Q: How does a nanobody grip a site where greasy methionines and isoleucines lie beside charged side chains and a loop of polar backbone groups? That is the problem posed by this target, a DUF1858 domain-containing protein.

The target sequence is: MSKVIDLSKSVHDICKEYPEMVGILKEMGFENITAPGMLNTAGRIMTIPKGAAMKGIELQKLKDILAGKGFSIKE

The starting nanobody is: QLQLVESGGGLVQAGGSMRLSCAASRNILLSTVGWHRQAPGKQRELVAKIDGFGNYYADSVKGRFTISRDNTKNTVYLQMNSLKVEDTAVYYCAARPEGSSRIYWGQGTQVTVSS

Here is the predicted structure of the unmutated complex.
Amino acid sequence: MSKVIDLSKSVHDICKEYPEMVGILKEMGFENITAPGMLNTAGRIMTIPKGAAMKGIELQKLKDILAGKGFSIKE
Amino acid sequence: QLQLVESGGGLVQAGGSMRLSCAASRNILLSTVGWHRQAPGKQRELVAKIDGFGNYYADSVKGRFTISRDNTKNTVYLQMNSLKVEDTAVYYCAARPEGSSRIYWGQGTQVTVSS
Repeated sequence: MSKVIDLSKSVHDICKEYPEMVGILKEMGFENITAPGMLNTAGRIMTIPKGAAMKGIELQKLKDILAGKGFSIKE
Repeated sequence: QLQLVESGGGLVQAGGSMRLSCAASRNILLSTVGWHRQAPGKQRELVAKIDGFGNYYADSVKGRFTISRDNTKNTVYLQMNSLKVEDTAVYYCAARPEGSSRIYWGQGTQVTVSS
């Protein structure tokens, strides 16, 4: 069964559903995702598209990386 | 109102390490938070910032300085390693709350690196 990332969900909710996403997002430029309290606070209002835009990362590049790691993308 | 108080500055020998802290008076769910410095006779320059979840560093400190934050303590840190005399400056914490156009500044903390 393939794993599905819904891009409309918060980073917090995505990482709750798929804990491995913490490490993946950190590698992709979400460096502070592991900082104390960040996931439970800022992570509840952050989404992957919003974070990509703030970091200057092309969203399609992120989608391609996630697909290569076995995730399907729901938008 | 947001108040920022820097601490941790002082005198350190070149090659040494120092950690600066910036305590915020309230929750800092922030678009940006960071550190600037101003050396004598120079303009204030950005040193490091956290923008969303990402870190950003001036080229002059990349690899030597690490910015981090702890939202459970409303605190931002700057870990400074391999310090050089050129790092001598007053270091200022700056923050812009989410949804605000206003930037808040701390009073600054002196860092002096001796040879």

A: It begins with CDR2 against the target's loop around Asn32, CDR1 against a helix, and further contacts from the framework and CDR3. All structures here, and the effects of all mutations, are inferred by computation rather than measured. Numbering runs sequentially along each chain and follows no antibody scheme. Each round mutates the binder and compares it with the parent sequence, the best design up to that point.

Q: Is binding gained or reduced with D51F and F53Y in CDR2?

A: Reduced, in the prediction. The binder's Asp51 only grazes target Met54, while its Phe53 nestles among target residues including Phe30, Ile33, Met38 and Met46. The variant has no reliable modelled placement, and the cost of replacing the acid can't be separated from that of adding a hydroxyl.

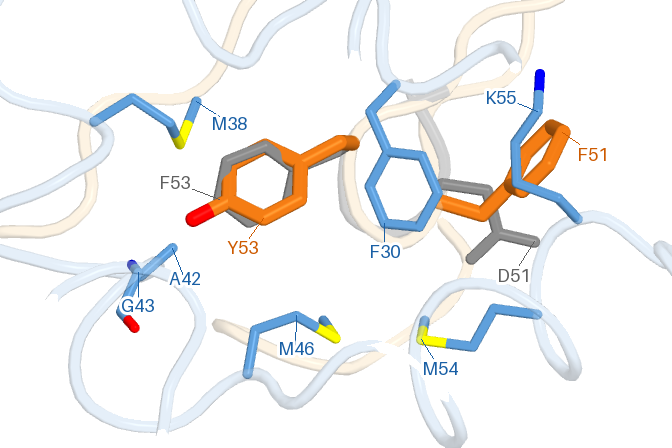
D51F and F53Y near target Phe30, Met38, Met46 and Met54, with old side chains gray, new ones orange and target residues blue. Dashes in these pictures mark polar contacts in a single prediction; a bond that most other predictions lack is treated as absent in the text.

Q: N55K: good idea or bad idea for binding?

A: Bad idea; predicted binding drops. The binder's Asn55 hydrogen-bonds to target Asn32 and makes backbone hydrogen bonds with target Glu31 and Lys55. A long, charged lysine may not fit that close polar network, though its own contacts are uncertain.

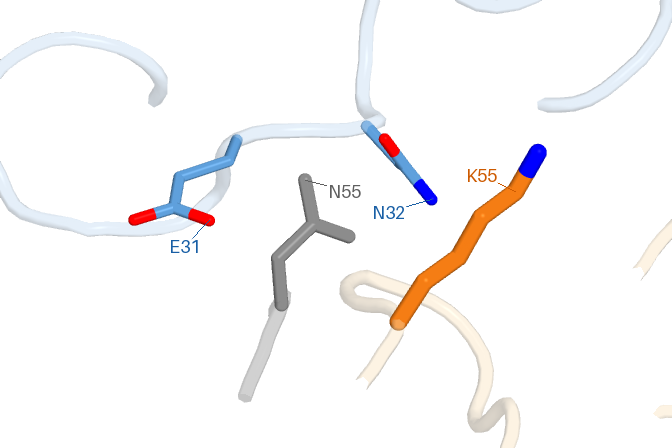
N55K beside target Glu31 and Asn32.

Q: Is the variant with I50Q and F53Q worth pursuing?

A: No, it is predicted to bind worse. In the parent sequence, Ile50 rests against target Asn32 and Phe53 covers a largely hydrophobic patch. No dependable arrangement emerges for the glutamines. Losing the ring is a plausible cause, but this round isolates neither mutation.

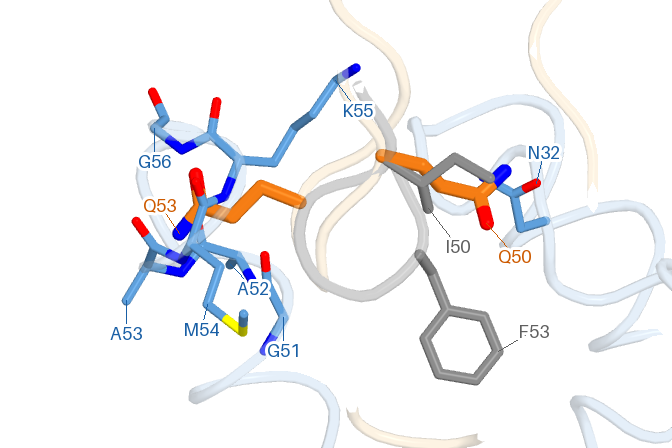
I50Q and F53Q laid onto the parent's pose, near target Asn32, Met54 and Lys55.

Q: Is binding gained or reduced with F53V alone?

A: Reduced, as modelled. Valine stays hydrophobic but probably cannot span the surface from target Phe30 to Met46 as the ring does. Where the variant sits is unclear, and the starting design remains the parent sequence.

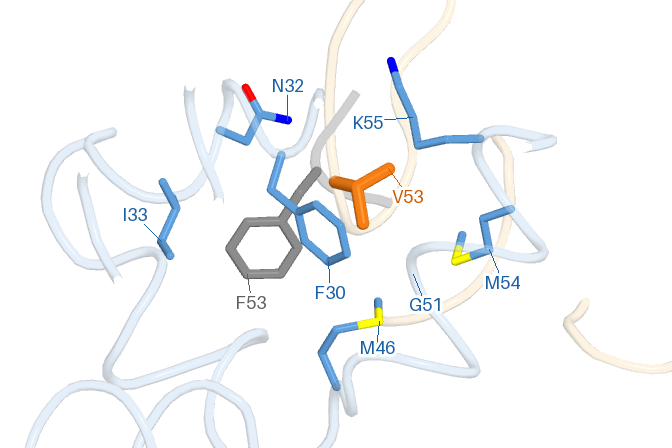
F53V with target Phe30, Ile33, Met46 and Met54.

Q: G52I with G54S: good idea or bad idea?

A: Good idea; predicted affinity rises, and both mutations are kept. The two CDR2 glycines hardly reach the target. The new Ile52 packs against target Ile33, Met38, Met46 and Met54 and pairs its backbone with Ile33, while binder Ser54 and Asp51 gain backbone hydrogen bonds to target Asn32.

The binder also shifts: its Ile50 and Phe53 stop packing against target Asn32, and the ring moves onto target Met54 and Lys55. Covering the methionines with isoleucine probably helps, although the credit belongs to the pair.

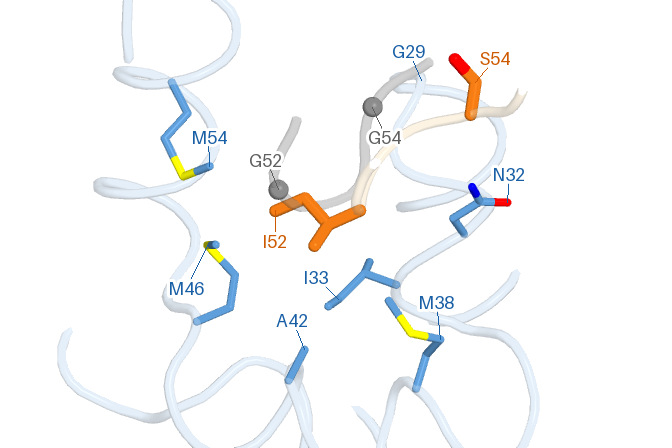
G52I and G54S among target Asn32, Ile33, Met38, Met46 and Met54.

Q: Is I52L with F53Y worth pursuing?

A: No, its computed binding is far worse. In the new parent sequence, Ile52 covers the methionines and Phe53 lies against target Phe30, Met54 and Lys55. Reshaping one and adding a hydroxyl to the other may disturb both contacts, but the variant's structure is too uncertain to show how.

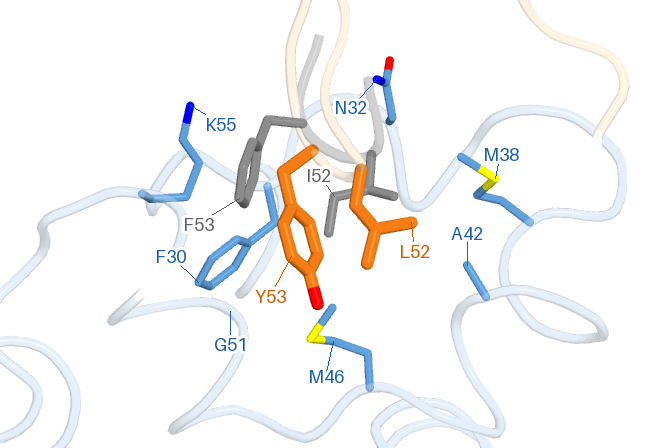
I52L and F53Y near target Phe30, Met38, Met46 and Lys55.

Q: Is binding gained or reduced with I52L and S54G?

A: Reduced, by prediction. This alters the side chain facing the methionines and removes the binder serine that has a backbone hydrogen bond to target Asn32. Glycine might loosen CDR2, but there are no trustworthy new contacts to check that against.

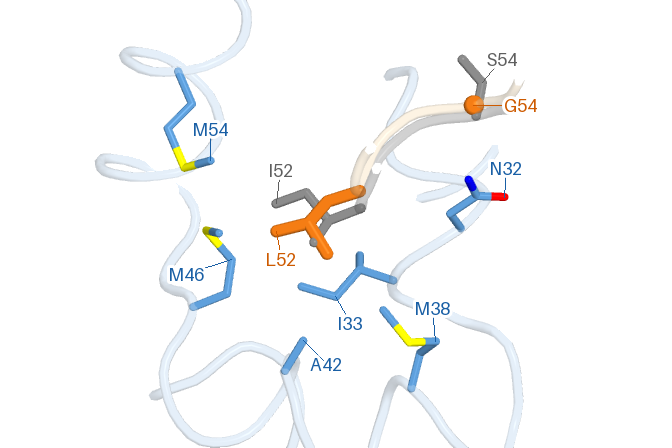
I52L and S54G with target Asn32, Ile33, Met38 and Met46.

Q: And I52L by itself, good idea or bad?

A: Bad idea; modelled binding drops, so Ile52 stays. Leucine preserves the backbone pairing and packing with target Ile33 but loses target Met38, Met46 and Met54. The binder's Leu30 also comes away from target Met46. Since leucine and isoleucine are isomers, the position of the branch seems to matter here.

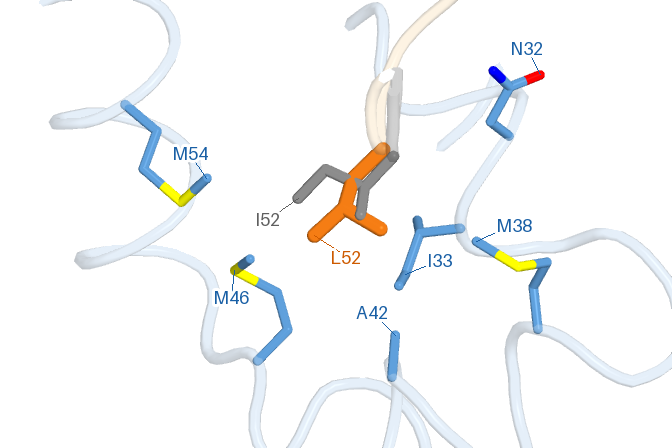
I52L facing target Ile33, Met38, Met46 and Met54.

Q: Is the I52N and F53D variant worth pursuing?

A: No, it is expected to bind much worse. The hydrophobic pair covering the target's methionines and Phe30 becomes an amide and an acid, and no convincing complex results. Burying such groups without polar partners is costly because they must shed water, which may explain the loss.

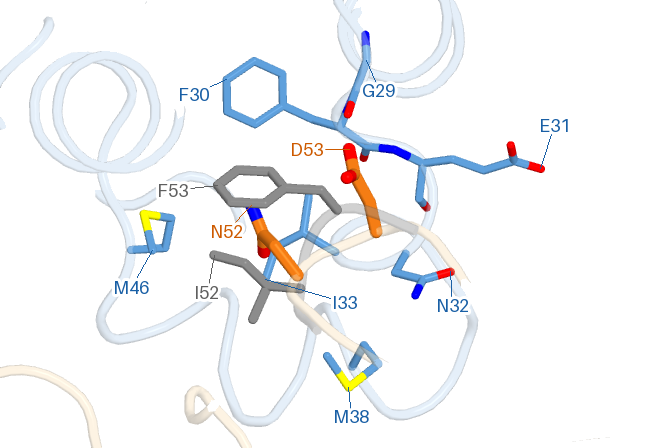
I52N and F53D laid onto the parent's pose, near target Phe30, Glu31, Met38 and Met46.

Q: With Ile52 now in place, is binding gained or reduced by F53V?

A: Reduced again, the prediction says. Valine's position can't be established, but it likely lacks the ring's reach across target Phe30, Met54 and Lys55. The neighboring isoleucine apparently doesn't make that ring dispensable.

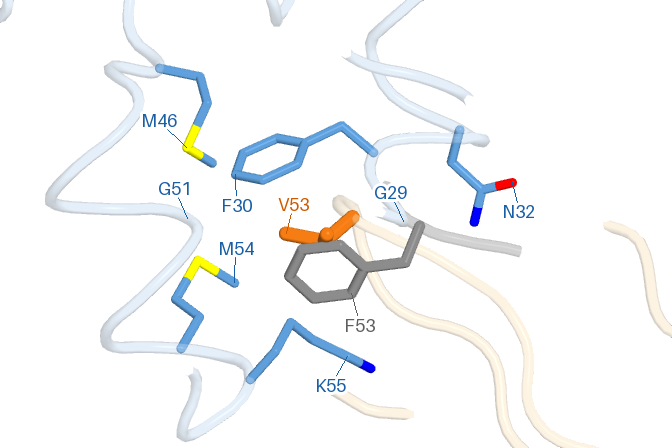
F53V near target Phe30, Gly51, Met54 and Lys55.

Q: I50Q alone: good idea or bad idea?

A: Good idea; computed affinity rises, and Gln50 joins the parent sequence. Both isoleucine and glutamine merely brush target Asn32, so the contacts don't explain the gain. It does suggest that F53Q was the liability when the two came together, though that was in a different parent.

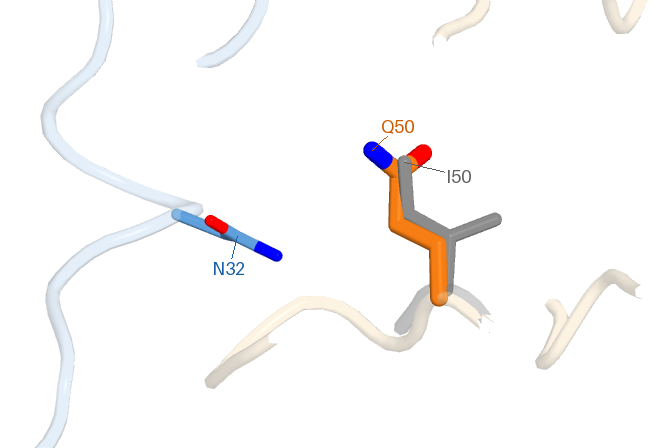
I50Q beside target Asn32.

Q: Is L29G with N55T worth pursuing?

A: Yes, it is predicted to bind better, and both carry forward. In CDR1, Leu29 leans on target Thr41, Ala42 and Ile45, whereas glycine scarcely meets that helix. In CDR2, Thr55 keeps the hydrogen bond that asparagine makes to target Asn32.

Nearby, binder Gln50 settles against target Asn32. Binder Ile52 trades packing with target Ile33 and Met46 for Phe30, and backbone pairing with Ile33 for Glu31. Removing the leucine may let CDR2 reseat itself, but the threonine could contribute too.

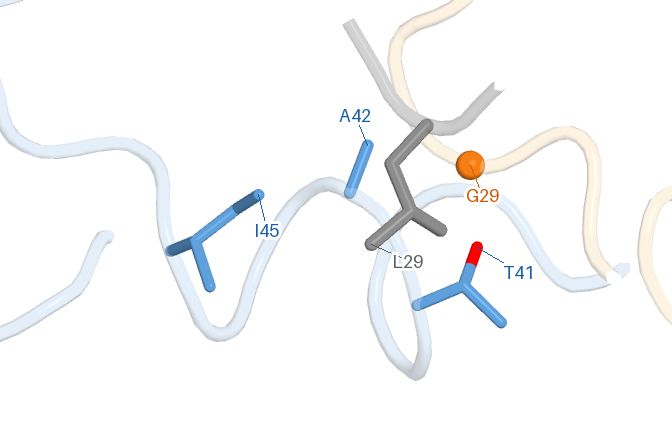
L29G opposite target Thr41, Ala42 and Ile45.

Q: Is binding gained or reduced with L30N?

A: Greatly reduced, as computed. Leu30 in CDR1 lies across target Ala42, Ile45 and Met46, and asparagine retains only Ile45. An amide is probably a poor match for this nonpolar patch, whose side chains offer it no good hydrogen-bond partner.

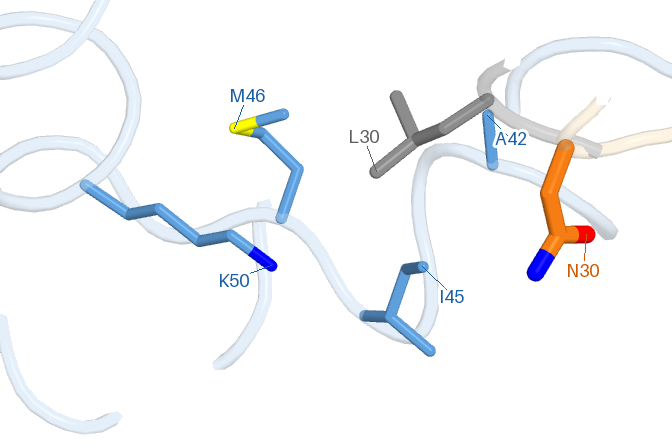
L30N with target Ala42, Ile45, Met46 and Lys50.

Q: G29L with S54G, restoring two starting residues: good idea or bad?

A: Bad idea; predicted binding falls sharply. Binder Leu29 regains target Thr41, Ala42 and Ile45, and binder Gly54 keeps the backbone hydrogen bond to target Asn32. But the recent rearrangement reverses: binder Ile52 returns to target Ile33 and Met46, and binder Gln50 loses its packing. That fits the idea that bulk at position 29 changes how CDR2 sits, although losing the serine may also matter.

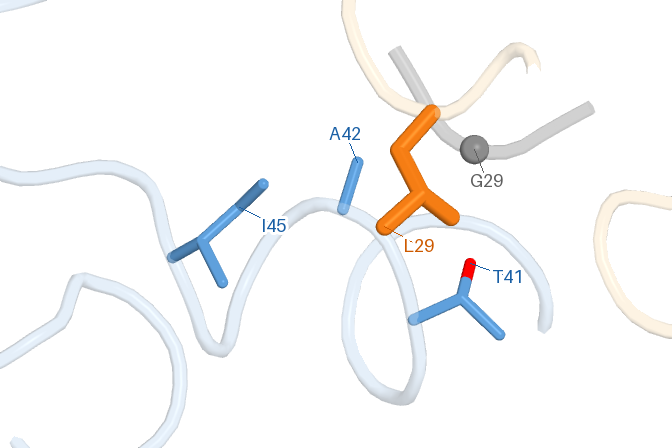
G29L opposite target Thr41, Ala42 and Ile45.

Q: Is the T55L variant worth pursuing?

A: No, its modelled binding is far weaker. Binder Thr55 hydrogen-bonds to target Asn32, which a leucine side chain cannot do, and the variant finds no well-defined position. Together with the lysine result, this suggests a need for a short polar side chain.

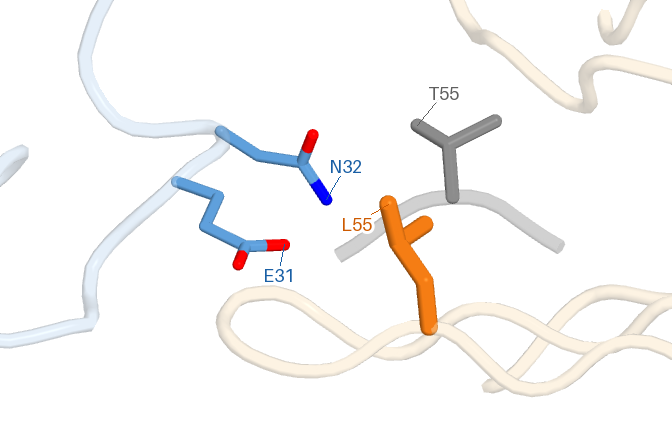
T55L beside target Glu31 and Asn32.

Q: Is binding gained or reduced with N27Y and L30I?

A: Reduced, and the predicted loss is large. In CDR1, Asn27 only skims target Thr41, while Leu30 covers target Ala42, Ile45 and Met46. Tyrosine might crowd the edge, or isoleucine might fit the patch poorly; the new geometry is too doubtful to decide.

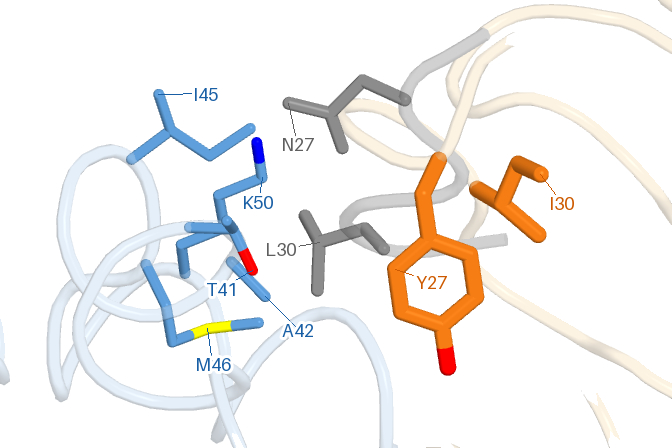
N27Y and L30I laid onto the parent's pose, near target Thr41, Ala42, Ile45 and Met46.

Q: Q50L with I52Q: good idea or bad idea?

A: Bad idea; expected binding drops steeply. The parent sequence sets polar Gln50 against target Asn32 and nonpolar Ile52 against target Phe30 and Met38. Swapping those characters plausibly mismatches either spot or both, though the new contacts are unresolved.

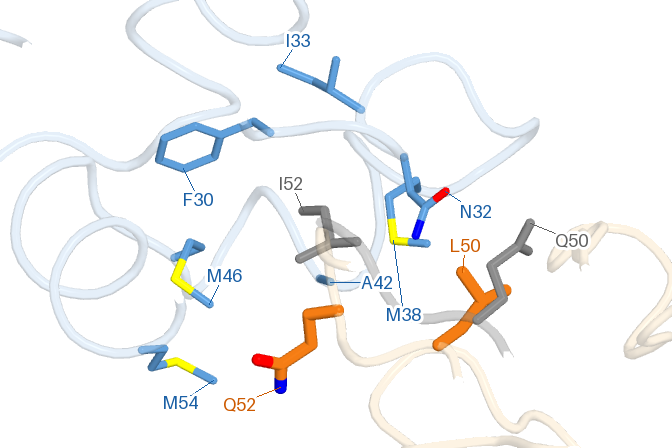
Q50L and I52Q near target Phe30, Asn32, Ile33 and Met38.

Q: Is F53Y on its own worth pursuing?

A: No, it is predicted to bind far worse. Binder Phe53 fits against target Phe30, Gly51, Met54 and Lys55, with its backbone paired to target Glu31. Tyrosine adds only a hydroxyl, yet the variant can't be placed with confidence. There may be neither room nor a partner for that group.

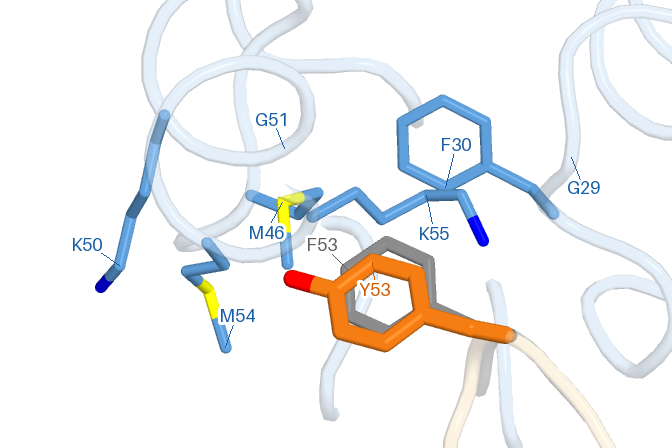
F53Y laid onto the parent's pose, among target Phe30, Gly51, Met54 and Lys55.

Q: Which design comes out best overall?

A: The one carrying L29G, I50Q, G52I, G54S and N55T. Its predicted binding is far better than the starting nanobody's, with moderate confidence in the modelled interface.

Its sequence is: QLQLVESGGGLVQAGGSMRLSCAASRNIGLSTVGWHRQAPGKQRELVAKQDIFSTYYADSVKGRFTISRDNTKNTVYLQMNSLKVEDTAVYYCAARPEGSSRIYWGQGTQVTVSS

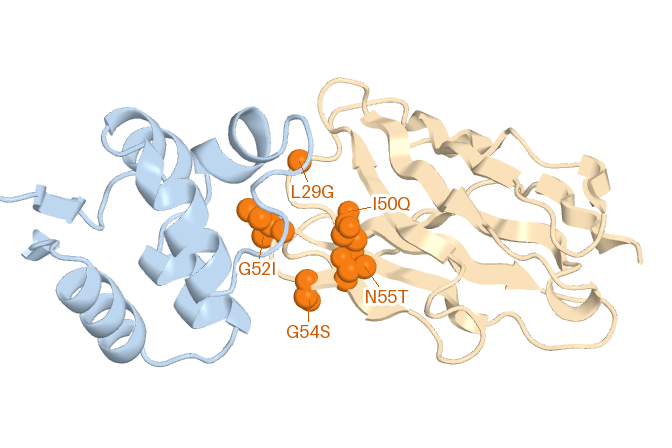
The whole final complex, with the target pale blue, the binder pale orange and side chains that differ from the start as orange spheres.

Q: So what does this target want from a binder?

A: The predictions favor closely fitted hydrophobic side chains: binder Leu30 on target Ala42, Ile45 and Met46, binder Ile52 on target Phe30 and Met38, and binder Phe53 between target Phe30 and the helix bearing Met54. They also favor a CDR2 backbone that hydrogen-bonds along target Glu31 and Asn32, with polar binder residues around it: glutamine at 50, serine at 54 and a short hydrogen-bonding side chain at 55. Glycine suits binder position 29, although its benefit, like those of Ser54 and Thr55, appears only in paired mutations.

Other contacts persist untested. Framework Arg69, Asp70 and Asn71 meet the target's stretch from Pro36 to Thr41, and Glu98 in CDR3 forms a salt bridge with target Lys50.

The predictions argue against polar replacements at binder positions 30, 52 and 53, and against lysine or leucine at 55. Even mild-looking changes, such as leucine at 52 and tyrosine or valine at 53, are disfavored, so the hydrophobic positions appear to need a particular shape as well as nonpolar chemistry.